The target is a bacterial DarT domain-containing protein.

Target sequence: MKSIISKYKTLEGVWHFTDHANLESIKQHGLLALSELEKRGITIPAPGGNEWSHDADKMKKLDKYVHLAFVDEHPMAYRAREDGRIKNLIWLKIDASVILGGDVYFCADVANKSGVSVLTAEQAKDHIDFEVLFTYMDWRDPAIQNRRQSAKKAQILVPKMIPIDKILMVKNG

Starting minibinder: NGSGGTPEELAEEYLELFYLYRDSYYFLSIFRRELREAGGGDRRERRELRRKIRSIREIMAFLAREMAEVARR

Here is the predicted structure of the unmutated complex.
């Protein structure tokens, strides 16, 4: 992943969506994976807004990871708002260096979806379309639009937590 | 518009176009900054940046028209 960060200067951060109501807990404790919240006995104001899908994550043993996206747009964020799971959607910009951790994994699609493999950093280089995400493209071309729609679903799995000093900004969604 | 997608399908189409428009604006700001920082530097680099800026503006105009068309449906 170090080579990917070096190659794409627009990859300055990675992203997490949640409900604005959770921000004070995040400021106090950091951005915690579901299993870490449970282990510490922390109750957050909008539990449906802290994770992409808590039940599916538990069934796939993904609840020990904080789930991030490469861009601040994702169909699951839209659906979370539509389903009422998130009332006030925000995006957290997170220092891209977090993806360099030794126990960080990746998915080329939504991680809790059936048939999606968990990838190492080396495997992710060949399975995630970083070019369509982080370089200028002619987005009038439907083929390029389709490539980007597929690529933006990719996820980053960071074990346990993101510390507050790695959270660079809060952006309304 | 007597025919089109469902309200949900139209909203998703609009959001997809909006995100591409937003990305175009982000790259426009990057290339404008790079052009200012190049100053009187490499003429080839500055010419390439101006070409990219012009192309991005054309892409943004296209995306804005597409968003307006979706909104009418």
């Amino acid at each position: 992943m170090k080579s990917i960060i070096s190659k794409y200067k627009t990859l300055e951060g990675v992203w997490h969506f949640t409900d604005h109501a959770n921000l004070e807990s995040i400021k106090q404790h950091g951005l915690l994976a579901l299993s870490e919240l449970e282990k510490r006995g922390i109750t957050i104001p909008a539990p449906g807004g802290n994770e992409w899908s808590h039940d599916a994550d538990k069934m796939k043993k993904l609840d020990k990871y904080v789930h991030l996206a490469f861009v601040d747009e994702h169909p699951m964020a839209y659906r979370a708002r539509e389903d009422g799971r998130i009332k006030n959607l925000i995006w957290l910009k997170i220092d891209a260096s977090v993806i360099l951790g030794g126990d960080v994994y990746f998915c080329a699609d939504v991680a809790n979806k059936s048939g999606v493999s968990v990838l190492t950093a080396e495997q992710a280089k060949d399975h995630i379309d970083f070019e369509v995400l982080f370089t200028y493209m002619d987005w009038r071309d439907p083929a390029i639009q389709n490539r980007r729609q597929s690529a933006k679903k990719a996820q980053i799995l960071v074990p346990k937590m993101i510390p507050i000093d790695k959270i660079l900004m809060v952006k309304n969604g | 518009n007597g025919s089109g997608g469902t309200p949900e399908e139209l909203a998703e189409e609009y959001l997809e176009l909006f995100y591409l428009y937003r990305d175009s604006y982000y790259f426009l700001s990057i290339f404008r900054r790079e052009l200012r920082e190049a100053g009187g530097g490499d003429r080839r680099e500055r010419r390439e940046l101006r070409r990219k800026i012009r192309s991005i503006r054309e892409i943004m105009a296209f995306l804005a028209r597409e968003m307006a068309e979706v909104a009418r449906r």

All structures and outcomes here are computed predictions, and none has been measured in an experiment.

The first candidate combines L15Y, R22N and Y26H in binder helix 1 and underperforms the starting design in silico. Originally, L15 and Y26 rest against target Y78 and T10, while R22 forms a salt bridge with target D72 and hydrogen-bonds to its backbone. The variant cannot be placed reliably, and no single substitution can be blamed. The starting design remains the current lead.

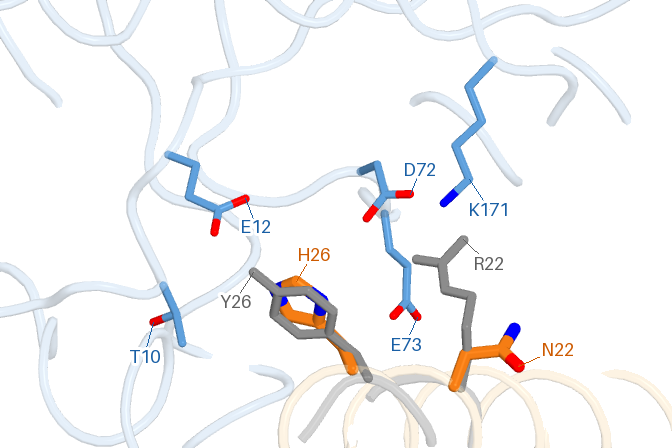
R22N and Y26H are shown near target T10, D72, E73 and K171, with old side chains gray, new ones orange and target residues blue. Each close-up shows one of several predicted models, with close polar atoms joined by dashes; only those that persist from model to model count as bonds in the text.

F62Q, in helix 2, also underperforms. F62 lies against target R140, whereas the glutamine variant has no dependable predicted placement. An aromatic face may suit the flat, charged end of arginine better than a flexible amide does.

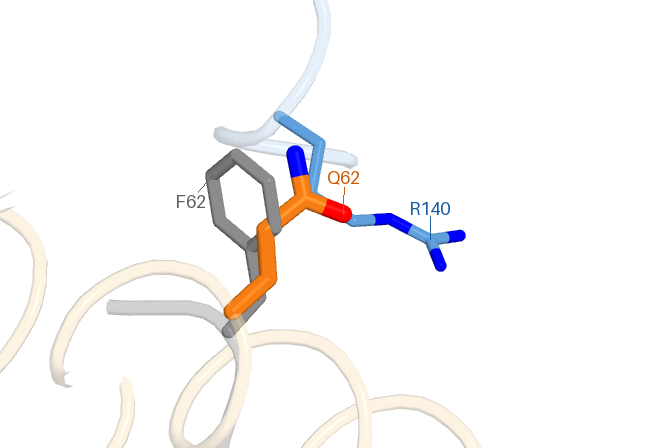
F62Q is shown beside target R140.

With L15F, the candidate underperforms the current lead. Leucine touches target Y78, but phenylalanine keeps no consistent target contact, and the salt bridge from binder E34 to target K9 disappears. The rigid ring probably fits this spot less well.

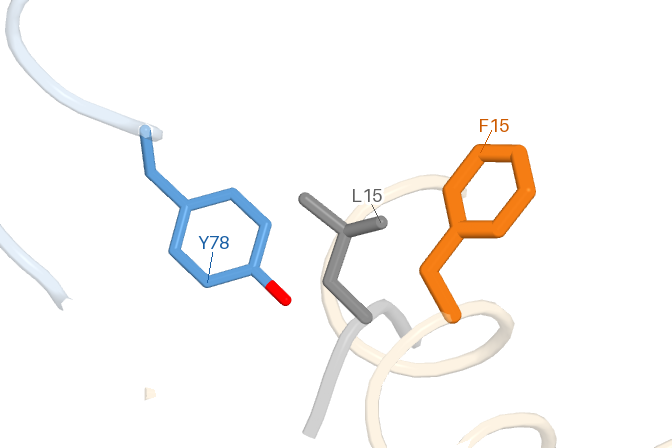
L15F is shown beside target Y78.

F27K, in helix 1, outperforms in silico and becomes the current lead. Phenylalanine sits among target T10, F134, T135, Y136 and W139. Lysine keeps the F134 and T135 contacts and hydrogen-bonds to the backbone of target L133 and T135, suggesting that this stretch welcomes a donor on a long side chain. Binder D23 and S24 gain hydrogen bonds to target W139. The bridge to target K9 is lost here too, so it appears dispensable.

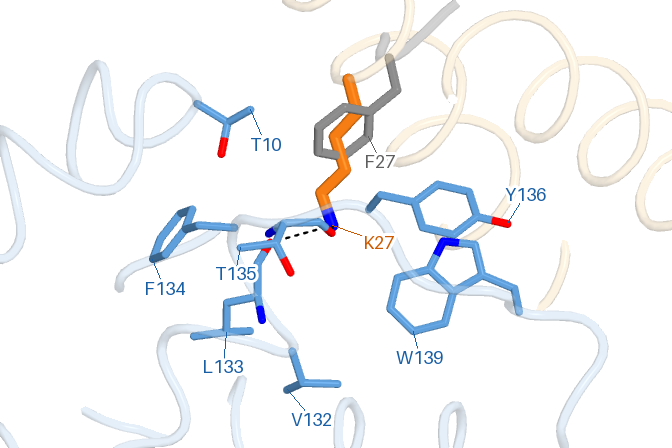
F27K is shown among target T10, L133, F134, T135, Y136 and W139.

Together, L20M, D23N and K52Q underperform by a wide margin. In the current lead, L20 contacts target W139 and Q145, D23 hydrogen-bonds to W139 and pairs with target R148, and K52, on helix 2, touches target Y136. The variant's position on the target is uncertain. Neutralizing the aspartate is a plausible cause, but its effect is not isolated.

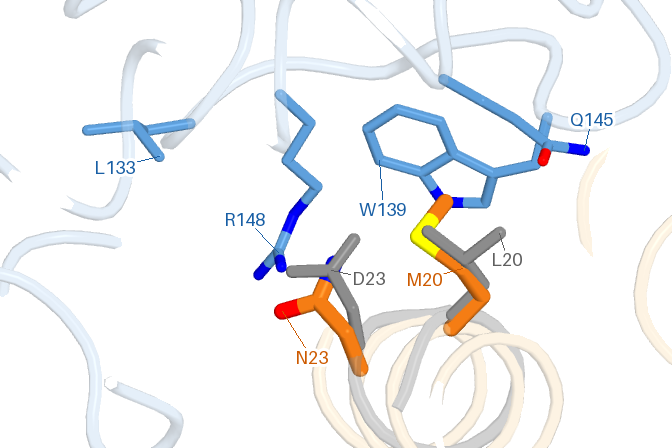
D23N and L20M are overlaid on the earlier design's pose near target W139, Q145 and R148.

The helix 1 substitution E16F outperforms the current lead and is carried forward. Glutamate has a hydrogen bond to target Q149 and a salt bridge to target K152, but also lies near the negatively charged target E73. Phenylalanine instead rests on Q145 and Q149 of a target helix. Added packing and relief of repulsion seem to outweigh the lost polar bonds.

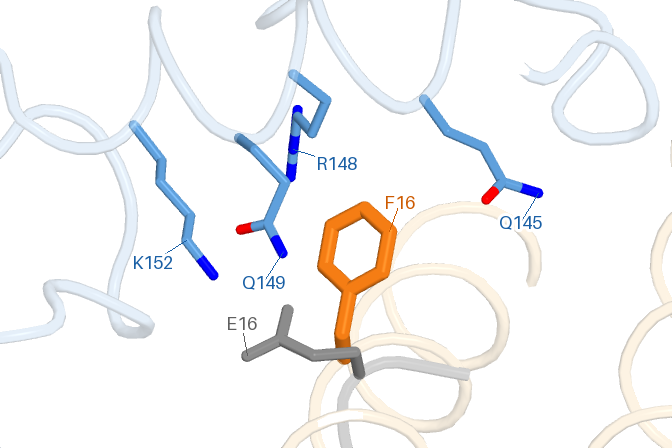
E16F is shown with target Q145, R148, Q149 and K152.

D23Q underperforms in silico. Glutamine preserves the hydrogen bond to target W139 but gives up the salt bridge to target R148, and binder R22, S24 and Y26 lose hydrogen bonds to the target. The longer, neutral side chain may unsettle this whole section of helix 1.

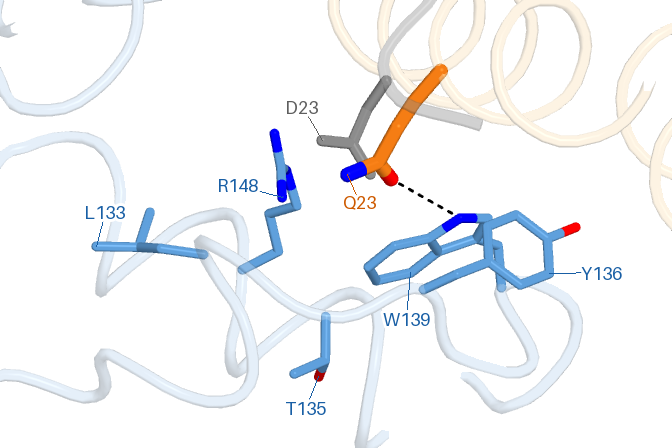
D23Q is shown near target Y136, W139 and R148.

The candidate carrying R22D underperforms severely. Arginine engages target D72 through both charge and a backbone hydrogen bond, despite the nearby positive target K171. With aspartate, no trustworthy complex is predicted, plausibly because an acid now faces the acidic target residues D72 and E73.

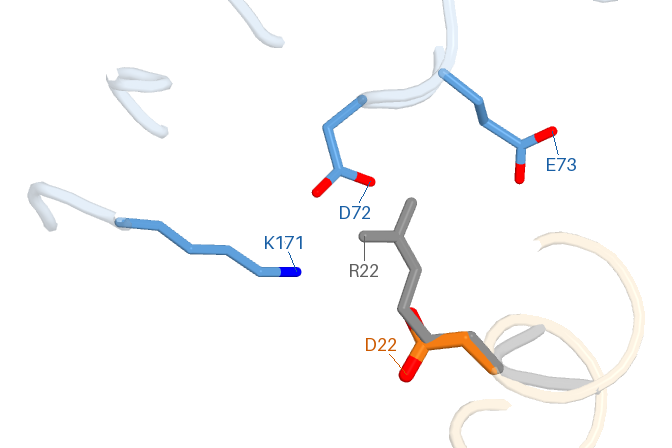
R22D is overlaid on the earlier design's pose near target D72, E73 and K171.

I56A, in helix 2, outperforms and joins the current lead. Like isoleucine, alanine touches target Y136, and its backbone now hydrogen-bonds to that residue. Binder K27 also gains contact with Y136, which may reflect closer seating of the target loop. The improvement comes even though binder D23 loses its salt bridge to target R148 and binder R22 and S24 lose hydrogen bonds, so those bonds are not indispensable.

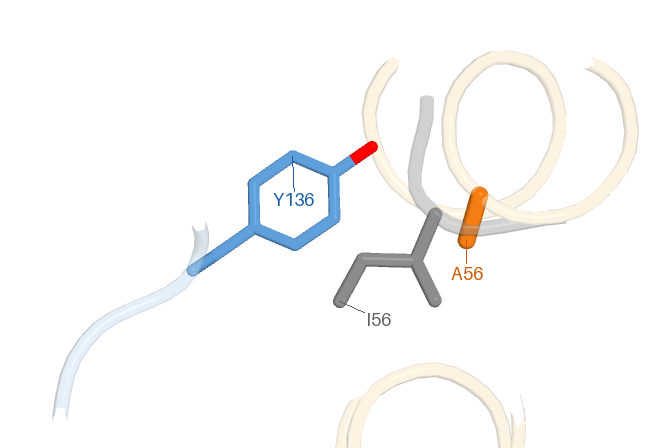
I56A is shown beside target Y136.

Y19N, in helix 1, performs about as well as the current lead and is not retained. Both side chains contact target E73, suggesting that the ring adds little. Binder R22 loses a salt bridge to E73 without evident cost.

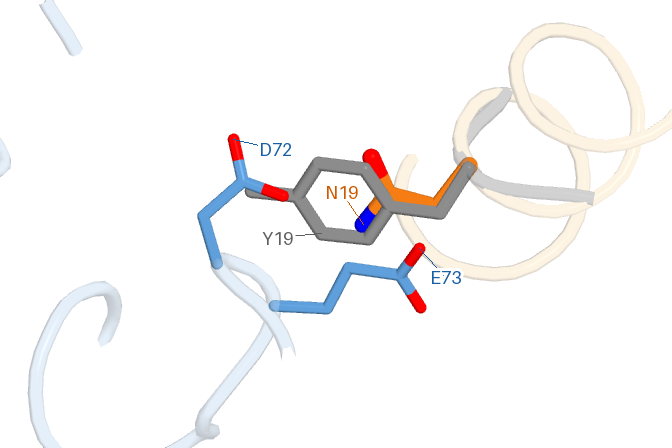
Y19N is shown near target D72 and E73.

A candidate with A56W, I59A and F62E, all in helix 2, greatly underperforms. Tryptophan adds target T135 to the Y136 contact that alanine makes. However, I59 spans target Y136, D138, W139 and R140, whereas A59 reaches only Y136, and E62 merely grazes the loop where F62 meets R140. The binder also shifts on the target. Lost nonpolar coverage could explain the result, as could crowding by tryptophan.

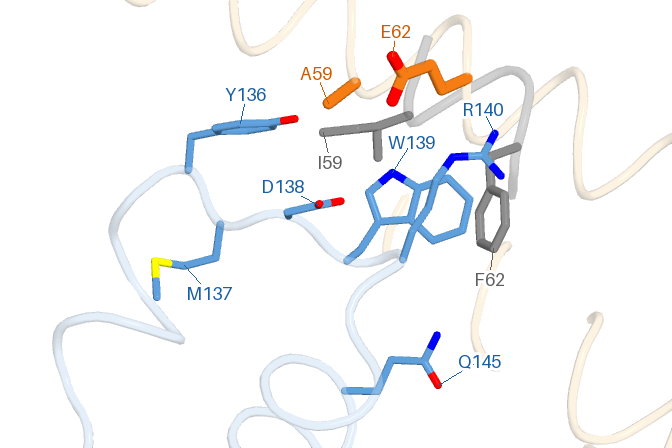
I59A and F62E are shown along the target loop from Y136 to R140.

Combining E12M, Y26M and K27W in helix 1 gives a candidate that outperforms in silico, and all three are kept. M12 adds target P75 to the Y78 contact made by glutamate, and M26 touches target T10 as tyrosine does. W27 trades lysine's hydrogen bond to the target T135 backbone for packing against T10 and T135, while still touching target Y136. Binder D23 regains its bridge to target R148. Broader nonpolar contact is a likely benefit, though the credit cannot be divided.

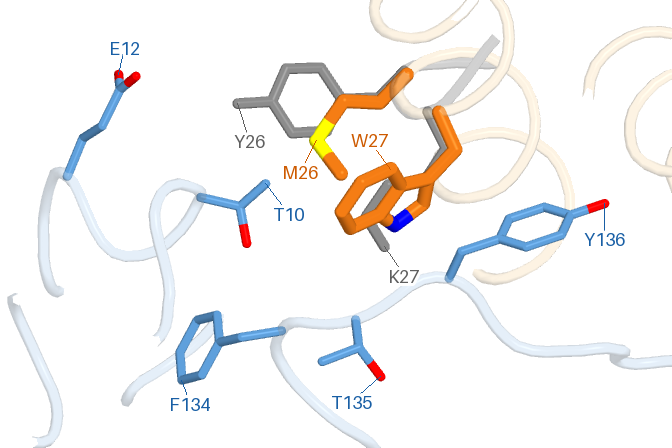
K27W and Y26M are shown with target T10, F134, T135 and Y136.

S55A, in helix 2, leaves performance essentially unchanged, so serine stays. Its hydroxyl hydrogen-bonds to target Y136, which alanine hardly reaches. New contacts between binder K52 and that tyrosine may compensate.

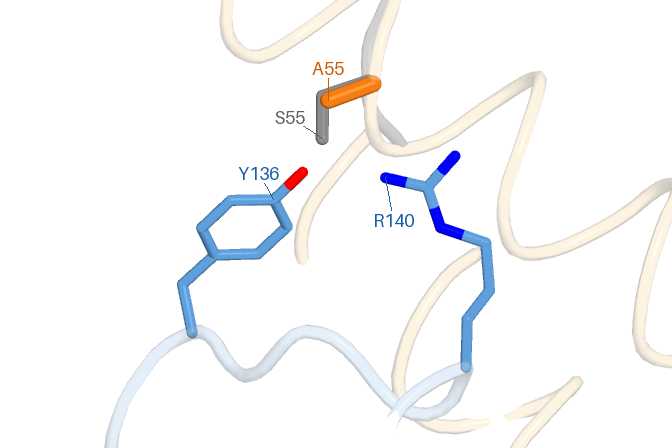
S55A is shown near target Y136 and R140.

W27I underperforms the current lead by a large margin. Tryptophan stretches across target T10, T135 and Y136, but isoleucine meets only Y136. Binder D23 also loses its hold on target W139, and binder R22 its bridge to target E73. Phenylalanine, lysine and tryptophan all reach T135, so the short, branched isoleucine probably lacks the necessary length.

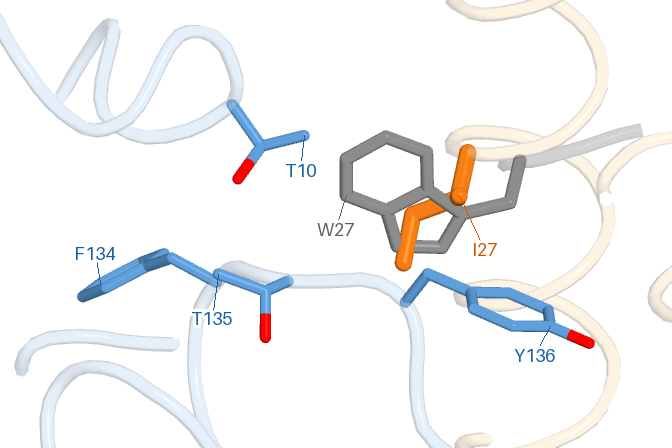
W27I is shown among target T10, F134, T135 and Y136.

A56L is roughly level with the current lead, which keeps alanine. Leucine still touches target Y136, although the backbone hydrogen bond is absent. Neither small size nor that bond therefore readily explains alanine's advantage over isoleucine. Isoleucine's branching next to the backbone may instead be the poorer fit in this helix.

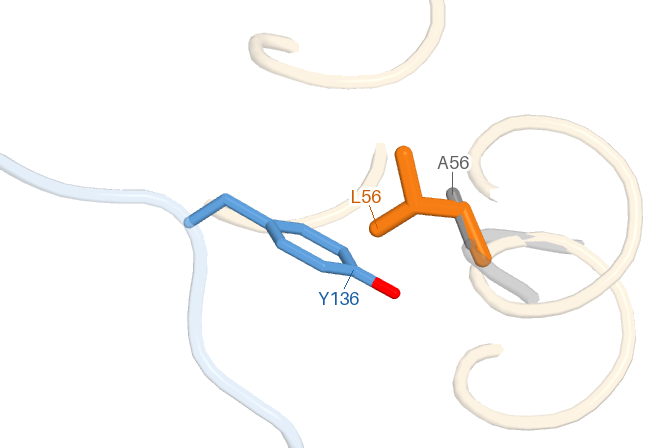
A56L is shown beside target Y136.

The best design of the series carries E12M, E16F, Y26M, F27W and I56A relative to the start. It far outperforms the starting design in silico, and its interface is predicted with confidence.

Final sequence: NGSGGTPEELAMEYLFLFYLYRDSYMWLSIFRRELREAGGGDRRERRELRRKIRSAREIMAFLAREMAEVARR

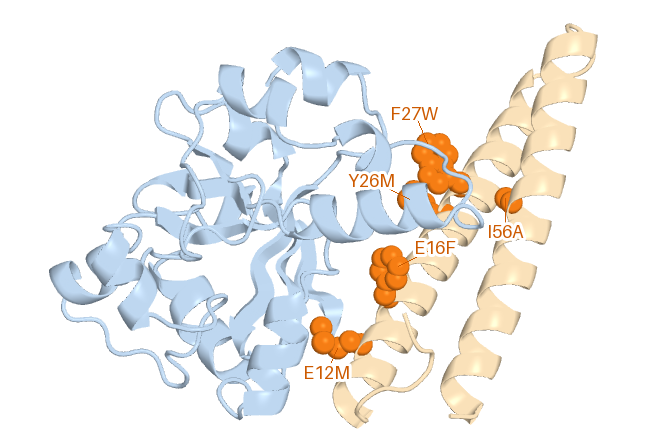
The final complex is shown with the target pale blue, the binder pale orange and side chains that differ from the start as orange spheres.

The predictions favor a binder that covers the target loop from T135 to R140 with both helices. On helix 1, this means a far-reaching residue at position 27, such as tryptophan or lysine, with L20 and D23 against target W139. On helix 2, it means an aromatic ring at 62 against target R140 and alanine or leucine at 56 beside target Y136. Binder I59 spans much of the loop, although it, like L20, is changed only in combination.

Around this core, the predictions favor phenylalanine at 16 against the target helix bearing Q145 and Q149, and leucine at 15 against target Y78. They also favor complementary charges, with binder R22 facing target D72 and E73 and binder D23 facing target R148. Methionines at 12 and 26 are compatible, though their separate value is unknown, and positions 19 and 55 tolerate the substitutions tried. The changes to avoid for predicted binding are an acid at 22, a neutral amide at 23, isoleucine at 27 or 56, an aromatic ring at 15 and a polar side chain at 62.